# Helical contacts on a bacterial flavin reductase

The target is a bacterial flavin reductase, an enzyme that reduces flavin cofactors. Its binding site spans helices and loops, mixing nonpolar and charged residues.

Target sequence: MASSTVKILGIVGSLRSGSVNKALLSAATRLAPEFAQIQIYEGMGSLPLFNPDLEGQESWSVLDFRSELRSADAIIIASPEYAHGITGVLKNALDWVVGSGEFIDKPVAILSASKRAKLAYDSLLEIVTVMSATVIREASLTIPLAGKEITETEILADSECTDLLKKSLEALCFAIEANNEKRILR

Starting binder, a 65-residue miniprotein: HSSSESESKRALKAEVLKRKKRFLKRLEDEIEKMRESGDDVDEKELRDLEERAEAVERGIKKLEQ

Predicted structure:
């Protein structure tokens, strides 16, 4: 059964180079099983500000983002909490895809780097749910990070973090297989 | 208050529904244009558009339930 690799798109809700949420998803790329490939989307900062007057006139960067979402078997999102919500960069990206359908029936995992980010988690959960995503609760875990500047290497060296990340990825991969079976039987 | 929260969720669903329906119309118009092109149609692109339209239709049905 080595016929195909499942593709997971990672979305980081921060543009900071030292983002712990980026480090978290980068660690996940190293921990993924060999049949799963996680690719972190690098174009978040290139998306224009959402303007409904521009629907129908989308730039290449918006079309590329939609294409990457559409081709993925699942999406992992990690975002800090800014001002009791998700970040502006993440909200902007999501605004571009509310109506275009890339999240419909898509398995989604929401990773949290802090239990104190509950308002961002709840907001993100509501947004992707109204976009008809399938949020995988068993994969949407809080990964307790030691500090705001923890690196990918430090995350990989922490067995509690890696055990939780592996648990999240296993639950997500199981959901991908179940979703692919439903699509075939349709 | 609780009435305000319910209205906020209904407003969100209505906005998302409006945007999905508008996007579905764009896909349907594009599909129609491609079908009218006859033998020059890119069959892979047409199938891709049809699959995307079906996905948006499912999303609309889920929200209307």
């Amino acid at each position: 059964m080595a016929s195909s690799t499942v593709k997971i798109l990672g979305i980081v809700g921060s543009l900071r180079s030292g983002s712990v949420n980026k480090a978290l998803l980068s660690a996940a790329t190293r921990l993924a099983p060999e049949f799963a490939q996680i690719q972190i989307y690098e174009g978040m900062g290139s998306l224009p500000l959402f303007n409904p007057d521009l629907e129908g006139q989308e730039s290449w960067s918006v079309l590329d983002f939609r294409s990457e979402l559409r081709s993925a078997d699942a999406i992992i999102i990690a975002s800090p909490e800014y001002a009791h919500g998700i970040t502006g960069v993440l909200k902007n990206a999501l605004d571009w895809v509310v109506g275009s359908g890339e999240f419909i029936d898509k398995p989604v995992a929401i990773l949290s780097a802090s239990k104190r980010a509950k308002l961002a988690y709840d907001s993100l959960l509501e947004i992707v749910t109204v976009m008809s995503a399938t949020v995988i609760r068993e994969a949407s875990l809080t990964i307790p990070l030691a500090g705001k500047e923890i690196t990918e290497t430090e995350i990989l060296a922490d067995s509690e973090c890696t055990d939780l990340l592996k648990k999240s990825l296993e639950a997500l991969c199981f959901a991908i297989e179940a979703n692919n079976e439903k699509r075939i039987l349709r | 208050h609780s009435s305000s929260e319910s209205e906020s969720k209904r407003a969100l669903k209505a906005e998302v529904l409006k945007r999905k329906k508008r996007f579905l119309k764009r896909l349907e118009d594009e599909i129609e244009k491609m079908r009218e092109s006859g033998d020059d149609v890119d069959e892979k692109e047409l199938r891709d558009l049809e699959e995307r339209a079906e996905a948006v239709e499912r999303g609309i049905k889920k929200l209307e339930q």

All structures and binding effects here are model predictions, and experiments might show otherwise. Each round mutates the working design, the best so far, and is compared with it.

## The V130 patch and its charged surroundings

Round 1 introduces L12F in the binder's helix 1 and K62R in helix 2, and predicted affinity increases. The larger F12 keeps leucine's contacts with target E126 and V130 and adds I127. R62 retains the salt bridge to target D105 while gaining a hydrogen bond to the backbone of S132. Binder K13 also meets target V130. Either mutation could be responsible, and both enter the working design.

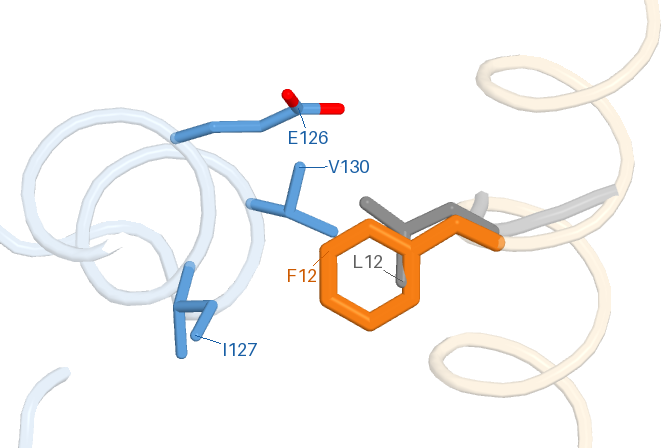
L12F beside target E126, I127 and V130, with the old side chain gray, the new one orange and target residues blue. These views use one predicted model apiece and draw its polar contacts as dashes; some don't hold up in repeat predictions, and the text doesn't count them.

With R52F and G59P in round 2, predicted affinity decreases sharply. Binder R52 lay against target R70, and G59 grazed I104 and S132, but the variant cannot be placed reliably. Proline may disrupt helix 2, obscuring any benefit from separating like charges.

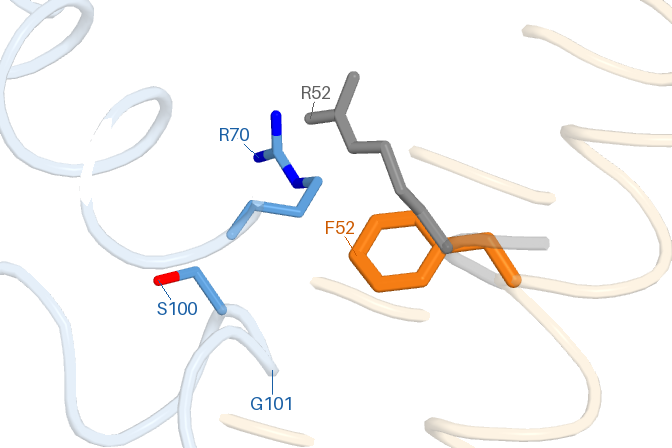
R52F with target R70, S100 and G101.

Round 3 tries K13A and R62N, and predicted affinity decreases. Alanine scarcely reaches target V130. The short, neutral N62 hydrogen-bonds to target S132 but gives up the D105 salt bridge. Both losses plausibly matter.

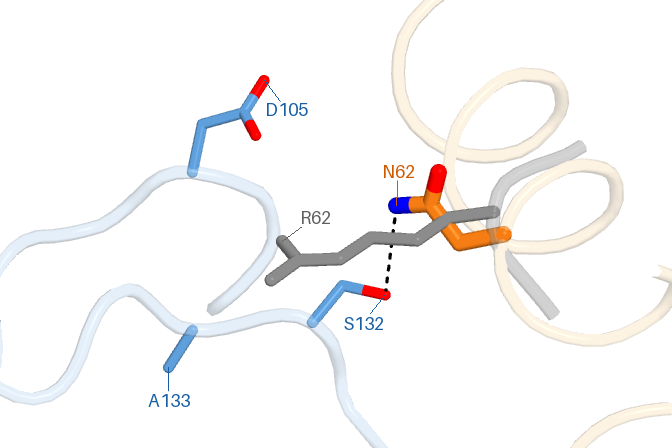
R62N with target D105, S132 and A133.

F12W and R19F, in round 4, bring a large decrease in predicted affinity. No dependable binding mode emerges. In helix 1, R19 touched target F50 and V98, paired with E55 and hydrogen-bonded to the D95 backbone. Phenylalanine cannot supply those polar interactions, and tryptophan may crowd the V130 patch.

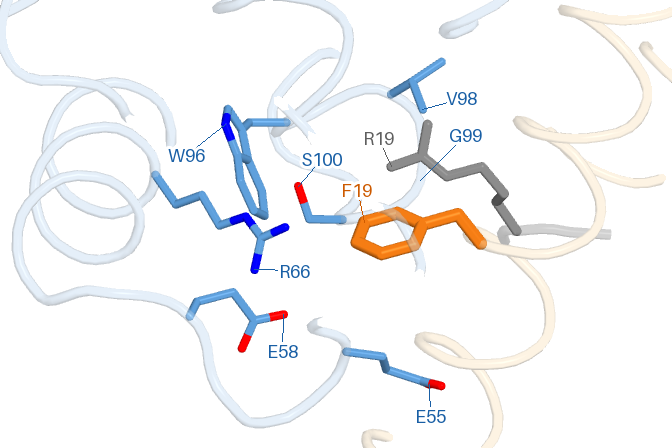
R19F with target E55, E58, R66 and V98.

## The V98–G101 loop and its flanks

Round 5 combines K20L and R52Q, and predicted affinity increases. L20 stays against target G99 but loses lysine's hydrogen bond to the V98 backbone. Q52 keeps contact with target R70 without opposing its positive charge, a plausible source of the gain. Binder F12 loses target E126, and binder F23 loses G99. Both mutations are carried forward.

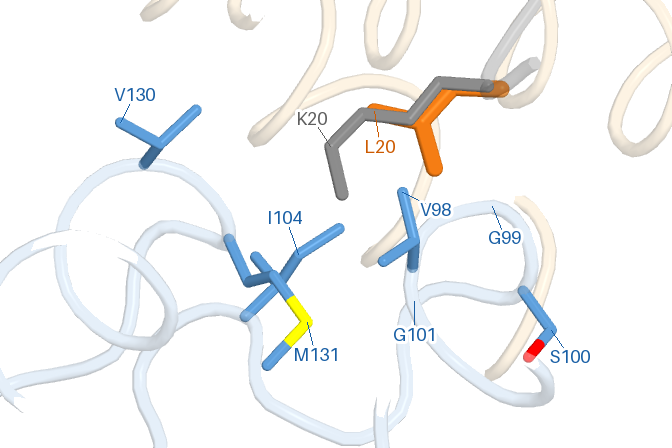
K20L with target V98, G99, S100 and G101.

Round 6 makes V16L, L20Y, F23V and R58L, and predicted affinity decreases steeply. The binder's placement becomes uncertain. Previously, V16, L20 and F23 lined target V98, G99 and S100, while R58 paired with D105. Reshaping that surface and removing a salt bridge could both be costly.

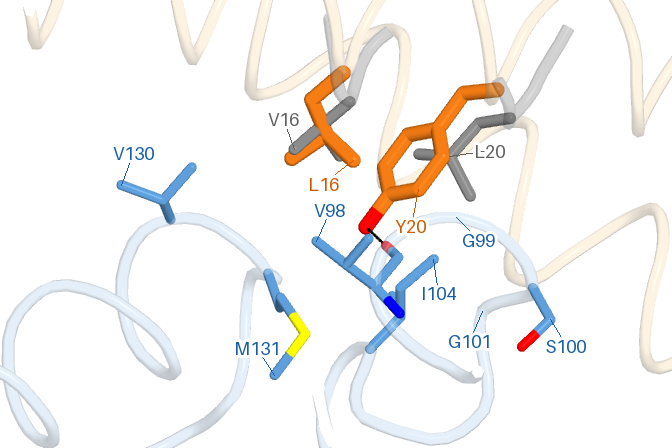
L20Y and V16L with target V98, G99 and V130.

For A55F and V56M in round 7, the decrease in predicted affinity is large. These helix 2 positions only skimmed the target around I104. Now F55 meets target D105 and R183, and M56 meets S100 and I104. The added contacts do not explain the loss.

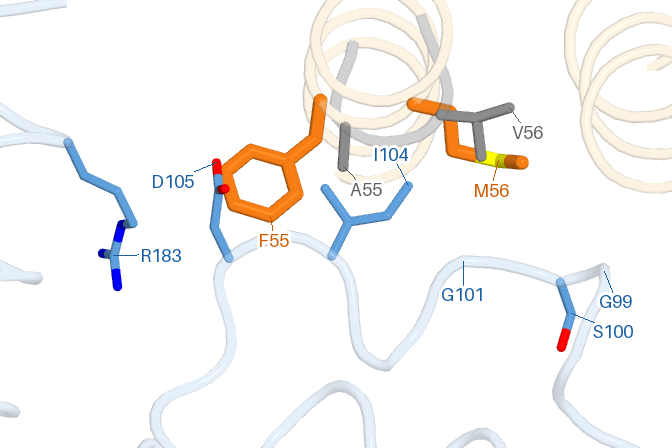
V56M and A55F with target S100, I104, D105 and R183.

## Helix 1 between V130 and the acidic loop

Round 8 applies F12M, F23H, V41A and A55R, leaving predicted affinity essentially unchanged. M12 holds target V130 but loses I127, H23 stays against S100, and R55 reaches I104. Binder loop position 41 remains without a lasting contact. Binder R26 trades its salt bridge to target E58 for contacts with G56 and the E55 backbone. Gains and losses may cancel, and the working design stands.

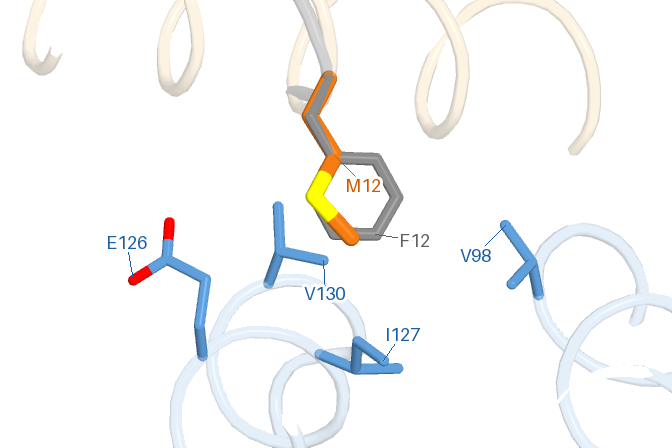
F12M with target V98, E126, I127 and V130.

After K9P, F12M, R19L and L63K in round 9, predicted affinity decreases markedly. L19 retains only target G99, forfeiting F50, V98 and the polar links to E55 and D95. P9 loses a faint contact with target E126 and may distort helix 1, while M12 again misses I127. New hydrogen bonds from K63 to target V130 and S132, and a salt bridge from binder R26 to target E55, apparently cannot compensate.

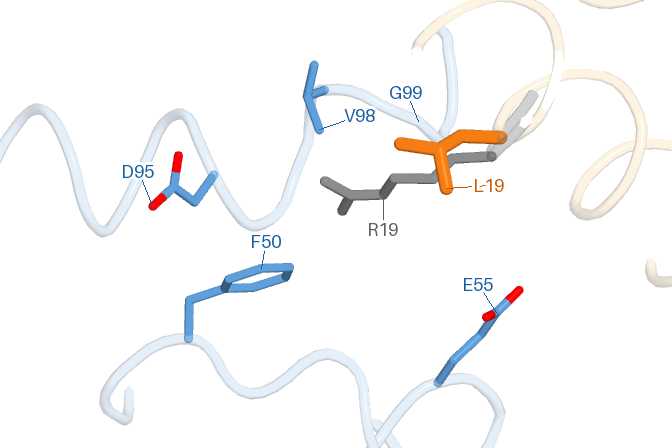
R19L with target F50, E55, D95, V98 and G99.

Round 10 pairs V16P with Q52M, and predicted affinity decreases greatly. P16 still touches target V98 and V130, and M52 still touches R70. However, binder R26 loses target E58, and binder R19 approaches the similarly charged target R66. Proline lacks the amide hydrogen that helical bonding needs, so backbone strain may contribute.

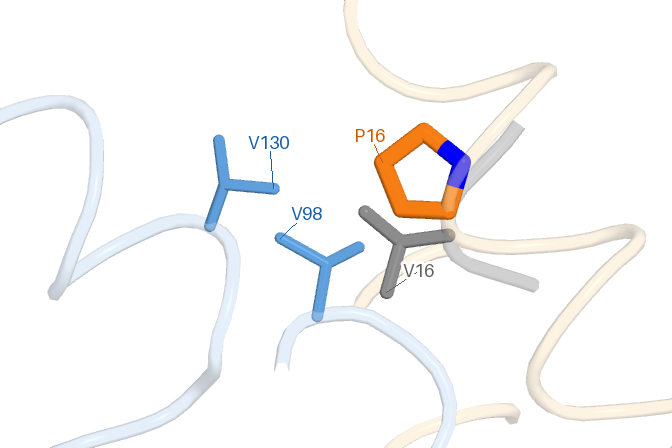
V16P with target V98 and V130.

F12W and F23E give round 11 a large decrease in predicted affinity. The original phenylalanines rested against target I127, V130 and S100, but the new arrangement is unresolved. Tryptophan may be too bulky, or glutamate may be unwelcome near the target's acidic E55 and E58.

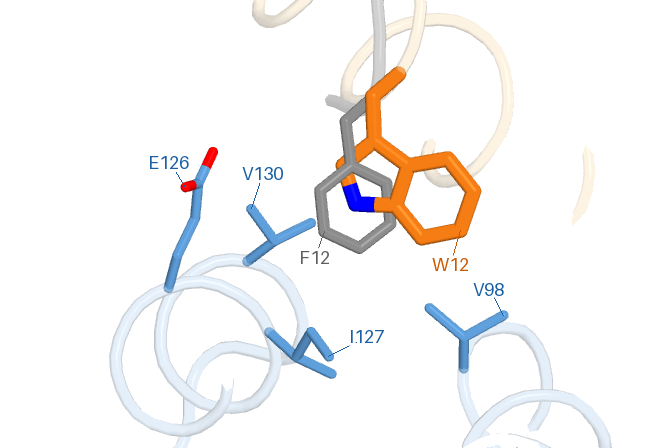
F12W with target V98, E126, I127 and V130.

In round 12, V16M and R26L decrease predicted affinity. M16 keeps target V98 and V130, while L26 gives up both the E58 salt bridge and the unfavorable proximity to R66. The binder shifts: its R19 gains a salt bridge to target D95, but its F12, L20 and Q52 lose V130, G99 and R70, respectively. The longer methionine or the missing charge could cause this movement.

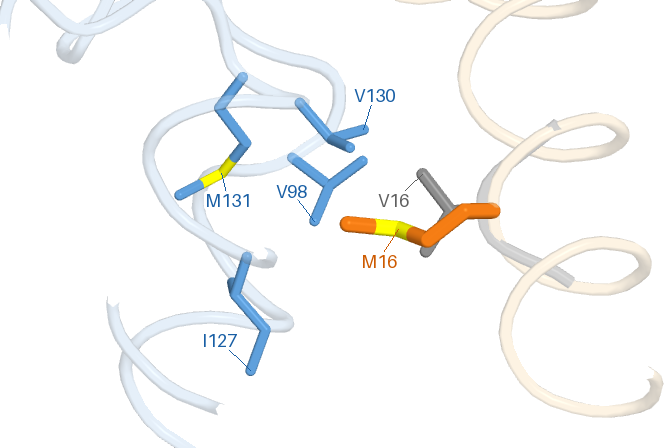
V16M with target V98, I127, V130 and M131, the old binder laid onto the new pose.

## Both helices around G99 and D105

Round 13 tests L20I and Q52N, and predicted affinity decreases sharply. L20 and Q52 had touched target G99 and R70, but their replacements yield no trustworthy complex. Isoleucine branches closer to the backbone and asparagine is shorter, and both favor helices less, which may explain why such similar residues fare so differently.

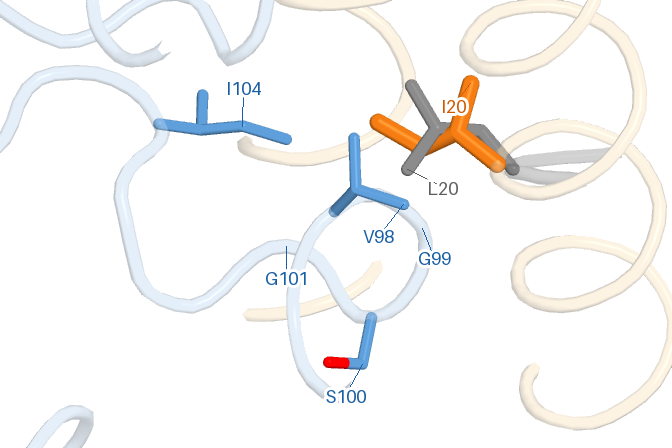
L20I with target V98, G99, S100 and I104.

A large decrease in predicted affinity follows F12M and R62Y in round 14. M12 again keeps only target V130. Y62 merely brushes target D105, losing the salt bridge and the hydrogen bond to S132. Because F12M was tolerated alongside other mutations in round 8, R62Y is the likelier cause.

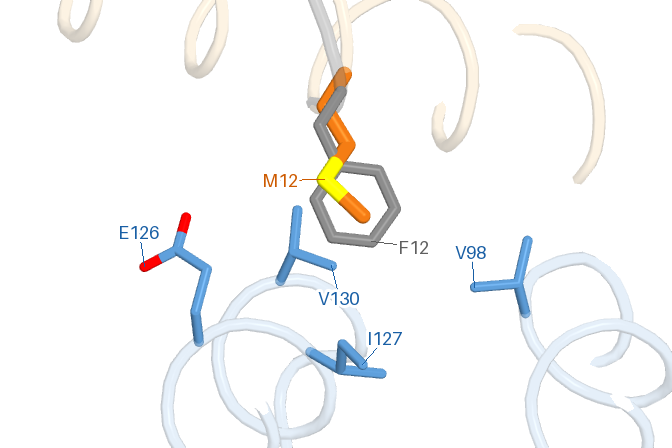
F12M with target V98, E126, I127 and V130.

Round 15 brings E7P, K18R, L20Q and V56L, and predicted affinity increases. Q20 keeps target G99 and restores the hydrogen bond to the V98 backbone, this time from a neutral donor. L56 lightly skirts the same target loop, while P7 and R18, like their predecessors, form no persistent contacts. Binder F23 regains target G99, and binder R62 adds a hydrogen bond to S132. No mutation is isolated, and all four are kept.

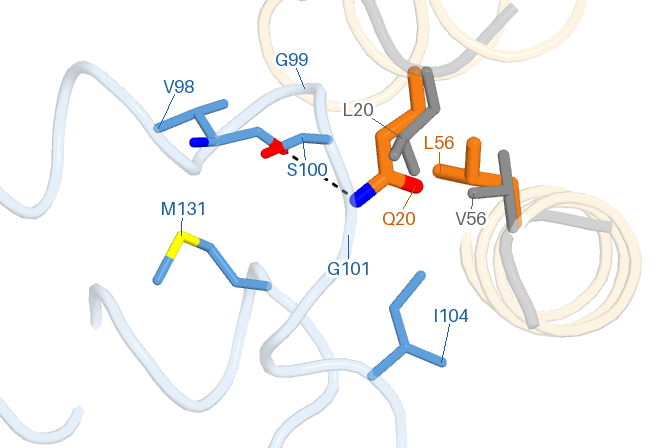
L20Q and V56L with target V98, G99, S100, G101 and I104.

## The interface as a whole

The round 15 design is the best overall, with a confidently modelled interface and a large increase in predicted affinity over the start. It carries E7P, L12F, K18R, K20Q, R52Q, V56L and K62R.

Final sequence: HSSSESPSKRAFKAEVLRRQKRFLKRLEDEIEKMRESGDDVDEKELRDLEEQAEALERGIKRLEQ

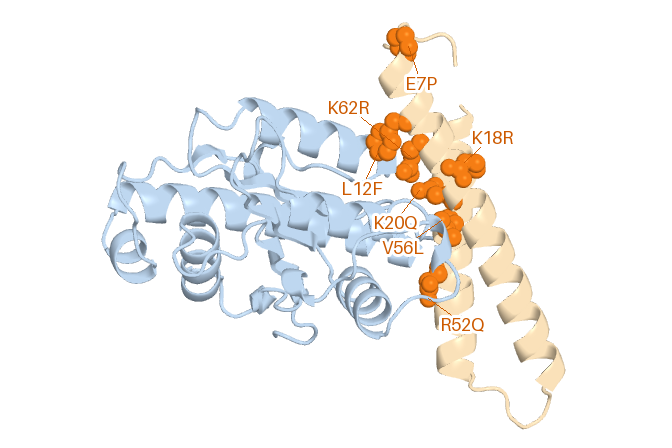
The final complex, with the target pale blue, the binder pale orange and side chains that differ from the start as orange spheres.

Since every round changes several residues, individual preferences are inferences. On helix 1, the predictions favor phenylalanine at 12 against target I127 and V130, compact valine at 16 between V98 and V130, and a ring at 23 over G99 and S100. Position 20 accepts leucine or glutamine, the latter able to hydrogen-bond to the target backbone. Arginines at 19, 22 and 26 complement target E55 and E58, with R19 also supplying nonpolar contact.

On helix 2, the predictions favor neutral glutamine at 52 beside target R70, and arginines at 58 and 62 facing D105, with R62 also reaching S132. They argue against removing these salt bridges, or introducing tryptophan at 12, isoleucine or tyrosine at 20, or proline within the contacting stretches of either helix.